# A helical minibinder against a fungal glutathione transferase

This site on a glutathione transferase from Sordariomycetidae poses a mixed chemical problem: a binder must cover aliphatic and aromatic side chains spread over several helices while accommodating the charges and loop backbone between them. The starting design is a 74-residue minibinder with three helices. All structures and changes in binding here are computed, not measured.

Target sequence: MAIKVYGNQGSTCTQRVLTTLYEKDVPYELIVIDLAKRDNKSEKYMELHPFGKVPVLDDDGFIVFESRAIAKYIAKKYASQGTPLMPTDGDTKAYGLFEQACSIEEFYFNPPTSAITFEKVFKAYEFFPS

Starting binder: MTKQELRLILLISLIAAFYPVALLEKKGDKEKAEELLREIVKISSGASKYFFKLMKEAGVTIDEQIEIVKKILE

Each step alters the parent sequence, meaning the best design so far. Substitutions always refer to the binder.

## The central helix and its flanks

Step 1 is Leu14→Ile/Ile40→Leu/Lys71→Phe. Binder Leu14 and Ile40 both rest on target Phe109, Ile40 also meets target Thr113, and Lys71 grazes target Tyr22. The variant is annotated as affinity-lowering in the prediction. Phe71 settles against Tyr22, but binder positions 14, 40 and 44 all leave Phe109. Uncovering that ring may be the cost, though no substitution is tested alone.

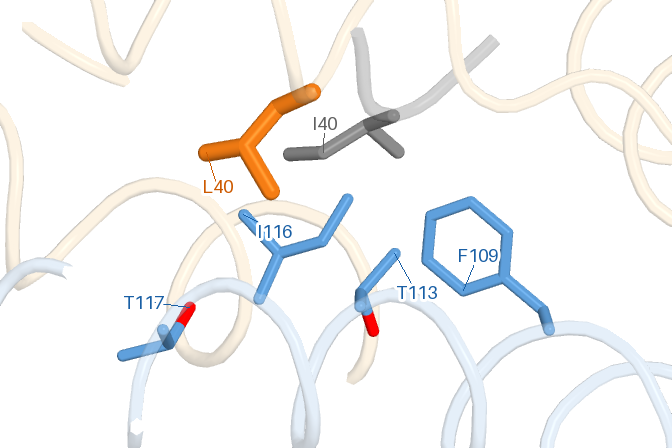
Ile40→Leu, with the old side chain gray, the new one orange and target Phe109, Thr113, Ile116 and Thr117 blue. Throughout, dashed lines are the polar contacts of just the one model drawn; the text follows the consensus of the predictions, so the two can differ.

Step 2, Arg7→Ser, replaces a first-helix residue that forms a salt bridge with target Glu23 and lies against target Thr83 and Leu85. It appears inconsequential for predicted binding and is not kept. Serine retains only the Leu85 contact, suggesting that the salt bridge contributes little net energy, as is common when water competes for the charges.

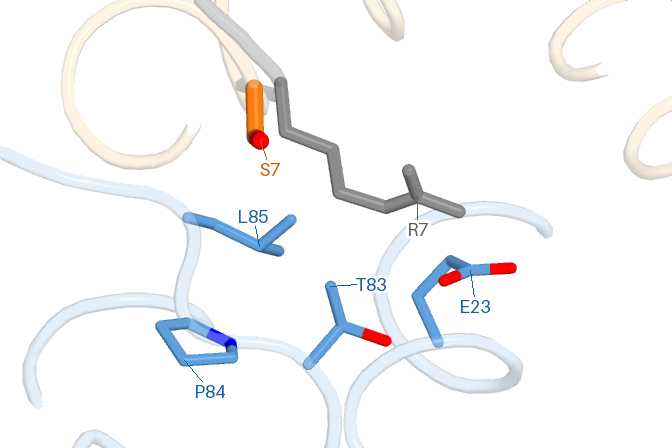
Arg7→Ser beside target Glu23, Thr83 and Leu85.

Step 3 is Ile9→Thr/Leu23→Pro/Phe51→Ile. Binder Ile9 touches target Phe98 and Ala101, Leu23 touches target Phe122, and Phe51 covers target Ala101, Ile104 and Glu105. The mutant's predicted classification is strongly affinity-reducing. No reliable bound arrangement emerges, so contacts cannot explain the result. Proline may disrupt the first helix, while the other substitutions remove hydrophobic surface.

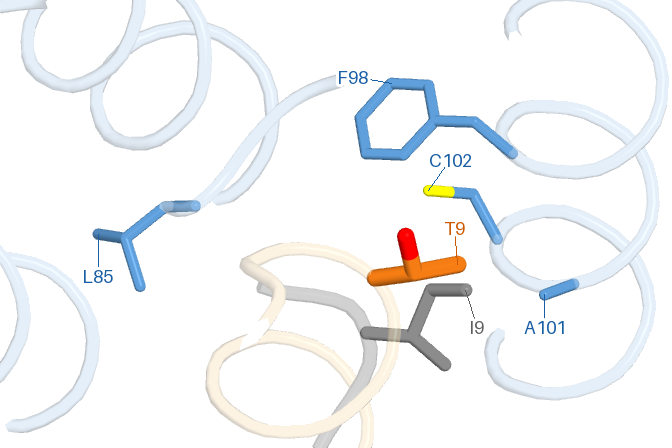
Ile9→Thr with target Leu85, Phe98, Ala101 and Cys102.

Step 4 is Leu8→Arg/Ile15→Phe/Pro20→Gln. Binder Leu8 sits among target Lys72, Leu85, Met86 and Phe98; Ile15 meets target Gln15 and Arg16; and Pro20 meets target Thr117, Val121 and Phe122. In comparison to the parent sequence, this binder shows a large loss of predicted affinity. Its placement on the target is uncertain. A charge in the largely nonpolar Leu8 pocket and added bulk at the other positions are plausible causes.

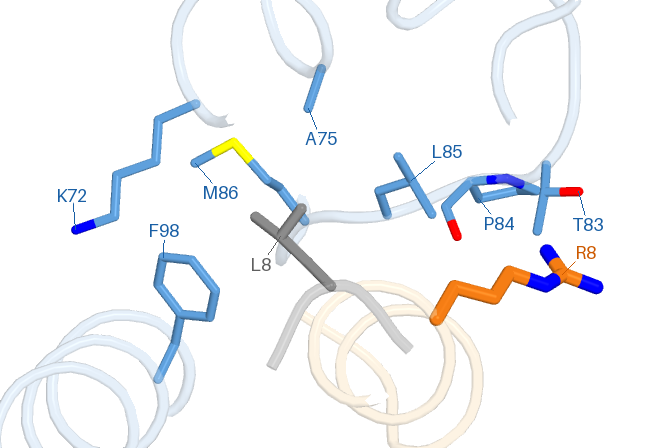
Leu8→Arg, overlaid on the parent's pose, among target Lys72, Leu85, Met86 and Phe98.

Step 5, Ile43→Val, shortens a second-helix residue resting on target Pro112. The variant is annotated as affinity-enhancing in the model and becomes the parent sequence. Valine keeps the Pro112 contact, and distant binder Met1 now reaches target Phe98. The smaller side chain may fit more easily, but the local contacts do not explain the gain.

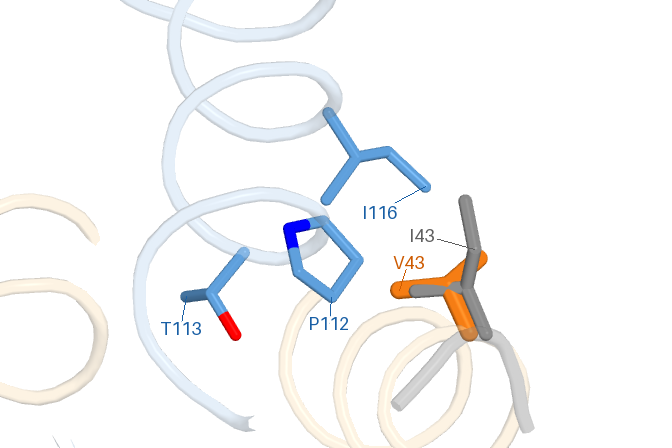
Ile43→Val beside target Pro112, Thr113 and Ile116.

Step 6, Ser13→Ala, removes the hydroxyl from a residue lying against target Glu105. It appears to leave predicted binding about the same, and serine stays. Ala13 touches target Phe109 as binder Leu14 and Ala17 leave it, while binder Ile9 and Ile12 take up Glu105. These exchanges may roughly cancel.

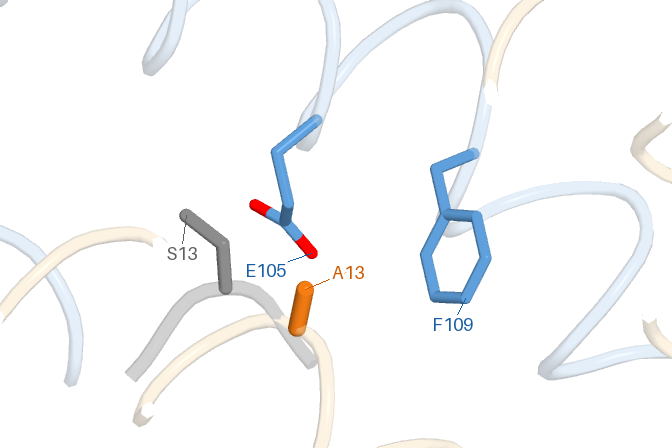
Ser13→Ala with target Glu105 and Phe109.

## Aromatic contacts and nonpolar pockets

Step 7 is Leu23→Tyr/Phe51→Trp/Leu73→Gln. Binder Phe51 spans target Ala101, Ile104, Glu105 and Phe109, whereas Leu23 only brushes target Val121 and Phe122, and Leu73 grazes target Gln15. The mutant is classified as affinity-reducing by the prediction. Tyr23 rests on Val121, Gln73 has no lasting contact, and Trp51 loses Ala101 and Ile104. The larger ring may fit that patch poorly, though its effect is not isolated.

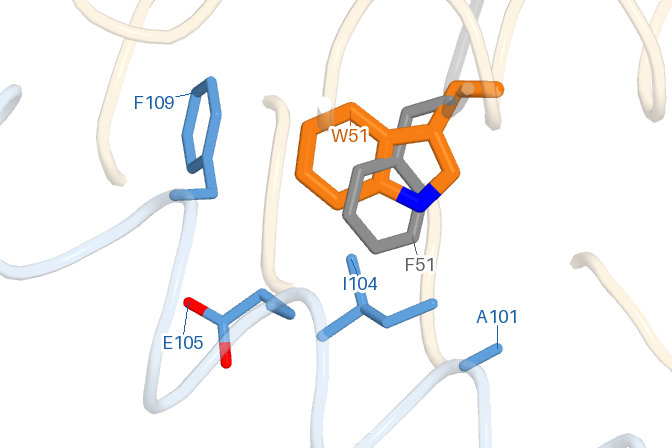
Phe51→Trp against target Ala101, Ile104, Glu105 and Phe109.

Step 8 is Ile15→Leu/Tyr19→Lys/Tyr50→Glu. Binder Ile15 contacts target Gln15 and Arg16, and Tyr50 covers target Ala101 and Ile104. Tyr19 hydrogen-bonds to the backbone of target Gln9 and touches target Gly10, Thr12, Gln15 and Phe122. Compared with the parent sequence, this binder shows a large loss of computed affinity. Leu15 keeps both partners, but Lys19 holds only Gln15 and a hydrogen bond to the Gly10 backbone, and Glu50 disengages. Trading rings for charges probably sacrifices useful packing.

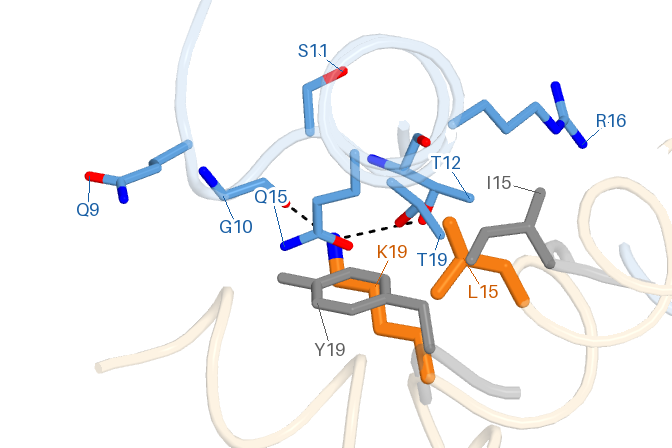
Tyr19→Lys and Ile15→Leu near target Gln9, Gly10, Thr12, Gln15 and Arg16.

Step 9 is Met1→Leu/Ala47→Tyr/Lys71→Ala. Binder Met1 lies on target Leu97 and Phe98, Ala47 faces target Tyr108 and Phe109, and Lys71 skims target Tyr22. The computed annotation is strongly affinity-lowering. Leu1 adds target Ala94 and Tyr47 adds target Ile104, while Ala71 loses touch and binder Ala17 leaves Phe109. The contacts give no clear cause, although tyrosine may crowd a space suited to alanine.

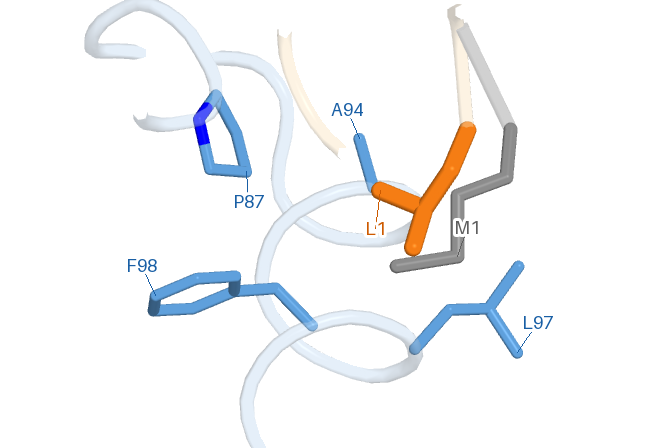
Met1→Leu beside target Pro87, Ala94, Leu97 and Phe98.

Step 10, Phe51→Met, changes only the ring spanning target Ala101, Ile104, Glu105 and Phe109. It appears detrimental to predicted binding. Like tryptophan, methionine keeps Glu105 and Phe109 but loses Ala101 and Ile104. This suggests that phenylalanine's shape matters here as well as its hydrophobicity.

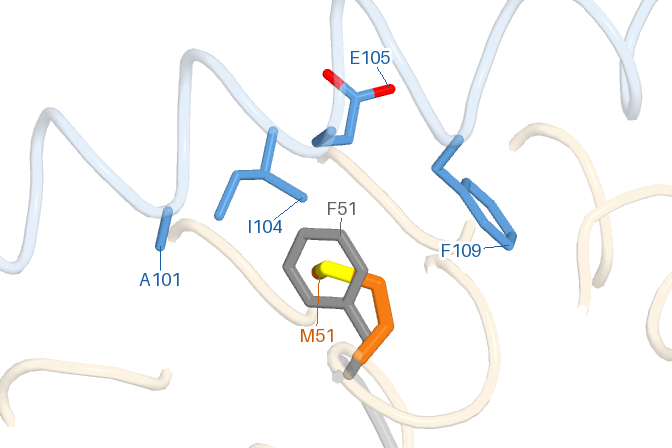
Phe51→Met against target Ala101, Ile104, Glu105 and Phe109.

Step 11 is Ile12→Trp/Lys27→Leu/Val69→Asn. Binder Ile12 touches target Arg16 and Ala71, and its backbone hydrogen-bonds to that arginine. Lys27 meets target Tyr125, and Val69 has no consistent partner. The mutant's modelled classification is affinity-reducing. Leu27 keeps Tyr125, and Asn69 brushes target Gln15 and Thr19. Trp12 leaves Arg16 for a pocket including target Ala75, Leu85 and Phe98, while binder Pro20 loses target Val121 and Phe122. The bulky indole may be displacing the helix.

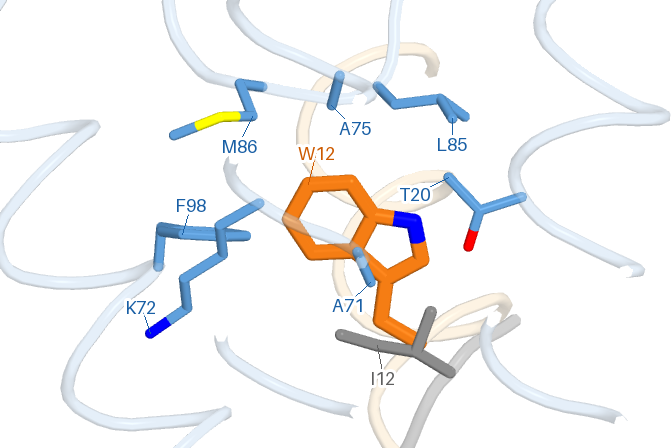
Ile12→Trp among target Ala71, Lys72, Ala75, Leu85, Met86 and Phe98.

## Along the binder's first helix

Step 12 is Gln4→Glu/Ile9→Val/Pro20→Ala. Binder Gln4 touches target Pro84; Ile9 meets target Phe98, Ala101 and Cys102; and Pro20 sits against target Thr117, Val121 and Phe122. In comparison to the parent sequence, this binder shows a large gain in predicted affinity, and all three substitutions are carried forward.

Ala20 keeps proline's partners, while Val9 gives up Phe98. Glu4 stays on Pro84, and new backbone-to-backbone hydrogen bonds join it to target Met86 and binder Arg7 to target Leu85. Alanine restores the amide hydrogen that proline lacks, so a more regular helix and closer pairing with the target loop may both contribute. No single substitution can take the credit.

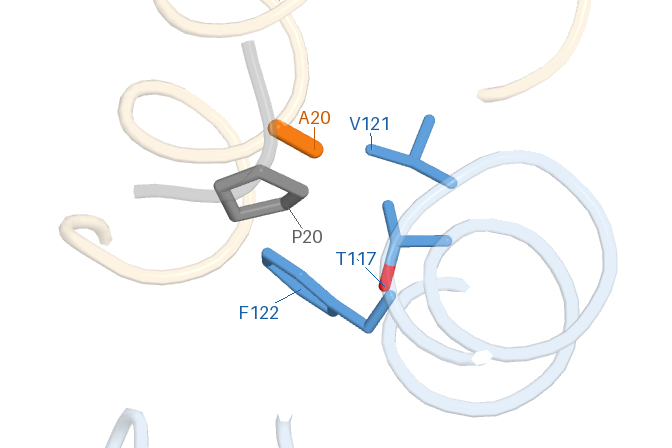
Pro20→Ala against target Thr117, Val121 and Phe122.

Step 13 is Ser13→Ala/Ile15→Glu/Ala16→Glu. Binder Ser13 touches target Glu105 and now hydrogen-bonds through its backbone to target Arg16. Ile15 rests on that arginine, and Ala16 on target Thr12. The variant is annotated as strongly affinity-lowering in the prediction. Glu15 and Glu16 hydrogen-bond to target Thr19 and Ser114 respectively, but position 13 loses its Arg16 bond and the loop bonds gained in step 12 disappear. The new bonds may not repay the cost of stripping water from the carboxylates.

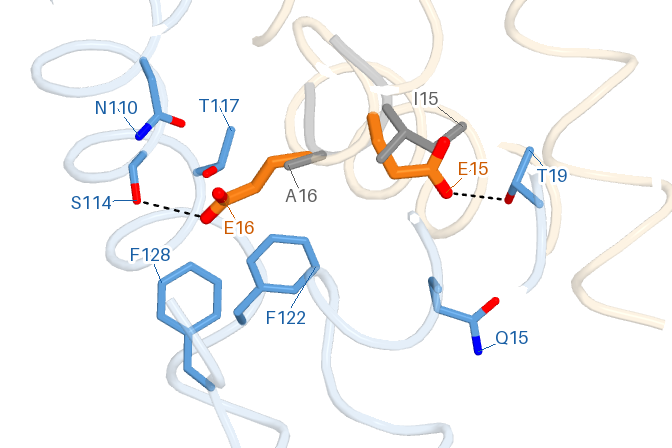
Ala16→Glu and Ile15→Glu near target Gln15, Thr19, Ser114 and Phe122.

Step 14 is Glu5→Gln/Ser13→Ala/Ile15→Glu. Binder Glu5 lies on target Pro87, near the like charge of target Asp91, while Ser13 and Ile15 both engage target Arg16. The combination appears highly detrimental to modelled binding. Gln5 hydrogen-bonds to the backbone of target Met86, and Glu15 to target Thr19. However, binder Glu4 loses its Met86 bond, position 13 its Arg16 bond and binder Arg7 its salt bridge, suggesting an unfavorable shift in how the helix sits.

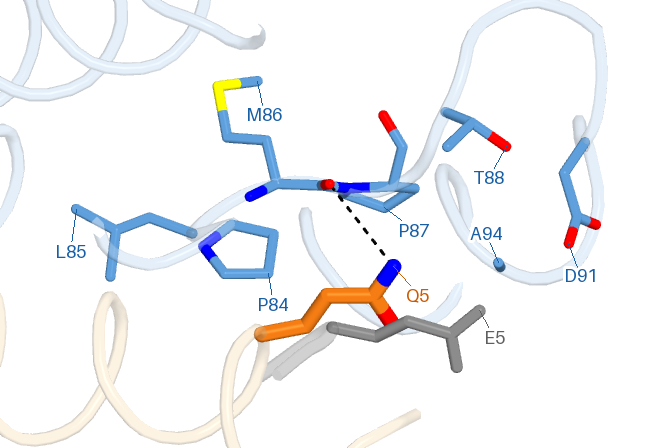
Glu5→Gln beside target Met86, Pro87 and Asp91.

Step 15 makes Glu5→Gln alone, neutralizing the residue next to target Pro87 and Asp91. The mutant's predicted classification is strongly affinity-reducing. Gln5 still touches Pro87, while binder Met1 loses target Ala94 and binder Leu23 loses target Val121. Other contacts form, and the changes do not readily explain so large a loss. An apparent charge repulsion is therefore not always worth removing.

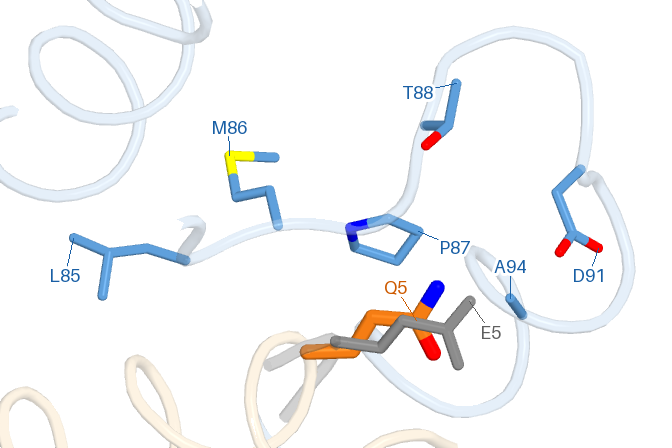
Glu5→Gln with target Pro87, Thr88, Asp91 and Ala94.

Step 16, Glu5→Gln/Ile15→Glu/Ala16→Glu, replaces residues touching target Pro87, Arg16 and Thr12 respectively. Relative to the parent sequence, this binder shows a large loss of expected affinity. Glu15 again hydrogen-bonds to target Thr19, Glu16 bonds to target Asn110, and binder Glu4 loses its backbone bond to target Met86. Burying acids may be costly, but Glu5→Gln causes a large predicted loss by itself, so their share is unknown.

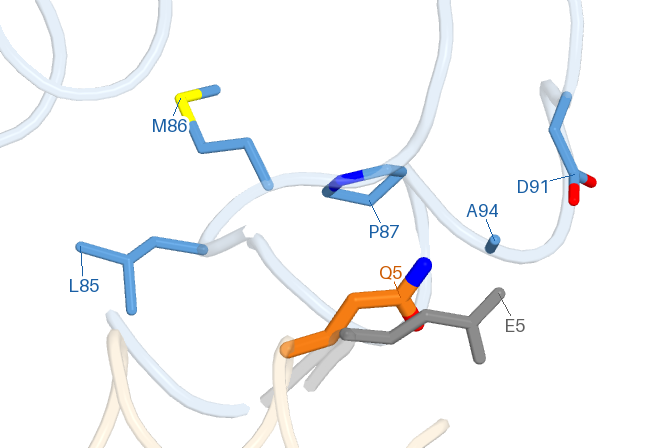
Glu5→Gln near target Leu85, Met86, Pro87 and Asp91.

Step 17, Tyr19→Phe, removes the hydroxyl from a ring contacting target Gln15, Phe122 and Phe127. The variant is annotated as strongly affinity-lowering in the model. Phe19 exchanges Phe127 for target Thr12, and binder Arg7 loses its backbone bond to target Leu85. Tyr19 has no hydrogen bond to the target in this parent, so the hydroxyl's role is unclear; it may help orient the ring.

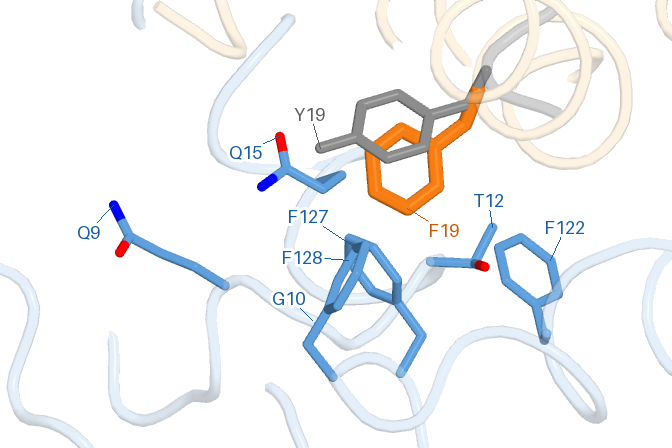
Tyr19→Phe among target Thr12, Gln15, Phe122 and Phe127.

Step 18, Leu23→Phe, enlarges a residue nestled among target Val121, Phe122, Tyr125 and Phe127. It appears detrimental to computed binding. Phe23 keeps only Val121 and Tyr125, suggesting that a flat ring fits this cluster less well than branched leucine.

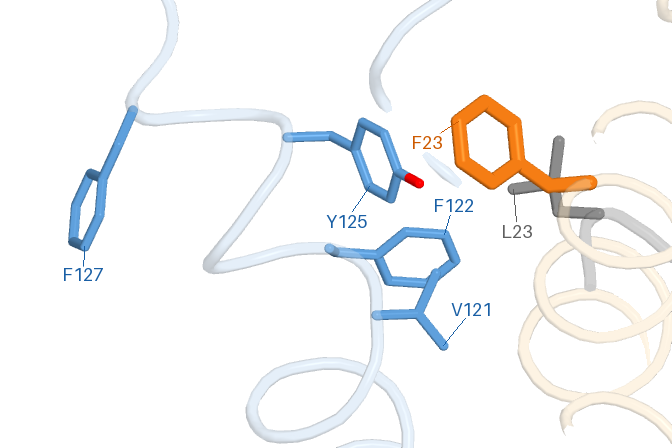
Leu23→Phe among target Val121, Phe122, Tyr125 and Phe127.

Step 19 makes Ser13→Ala alone, in a parent where serine touches target Glu105 and its backbone bonds to target Arg16. The mutant is classified as strongly affinity-reducing by the prediction. Ala13 keeps Glu105 and adds target Phe109, but the Arg16 bond is lost, as is the backbone bond between binder Arg7 and target Leu85. The parent in step 6 has neither bond to lose, which may be why the same substitution is neutral there.

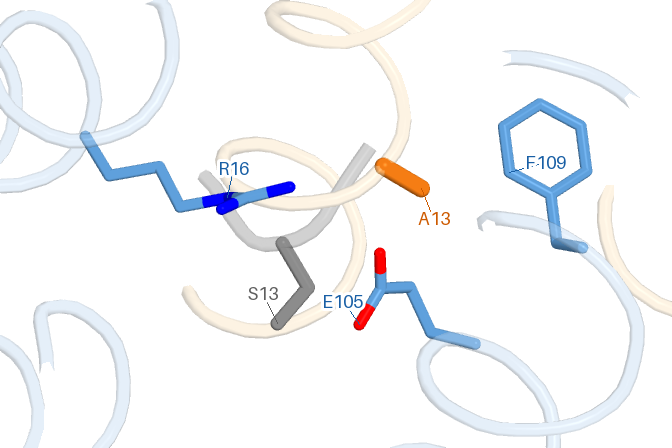
Ser13→Ala with target Arg16, Glu105 and Phe109.

## The whole interface

The best design is the one from step 12, carrying Gln4→Glu/Ile9→Val/Pro20→Ala/Ile43→Val. Its predicted binding is far better than the starting design's, and its interface is modelled with confidence.

Final binder: MTKEELRLVLLISLIAAFYAVALLEKKGDKEKAEELLREIVKVSSGASKYFFKLMKEAGVTIDEQIEIVKKILE

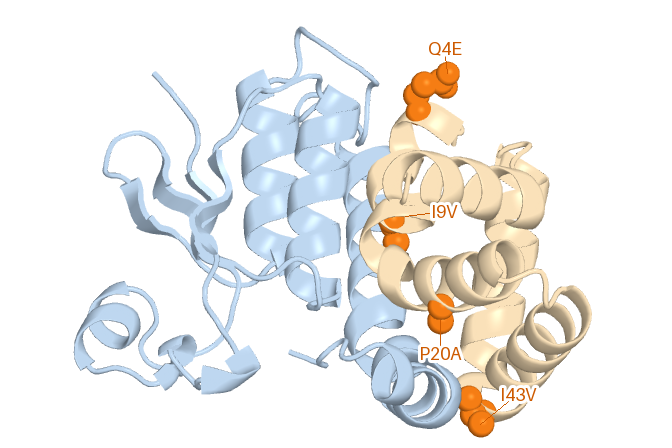
The final complex, with the target pale blue, the binder pale orange and side chains that differ from the start as orange spheres.

The predictions favor a first helix that pairs its backbone with target Leu85 and Met86 and hydrogen-bonds to target Arg16. Binder Leu8 and Ile12 provide aliphatic packing nearby, while binder Leu14, Ile40 and Ala47 help cover target Phe109, although these positions are varied only in combinations. Compact side chains are favored at binder Val43 and, as a group with Glu4, at Val9 and Ala20.

Single substitutions give the clearest preferences in the binder: glutamate at 5, serine at 13 in the final background, tyrosine at 19, leucine at 23 and phenylalanine at 51. The predictions disfavor even conservative replacements tried there. With less certainty, they also argue against proline at 23, large rings at 12 and 47, and new charges at 8, 15, 16, 19 and 50.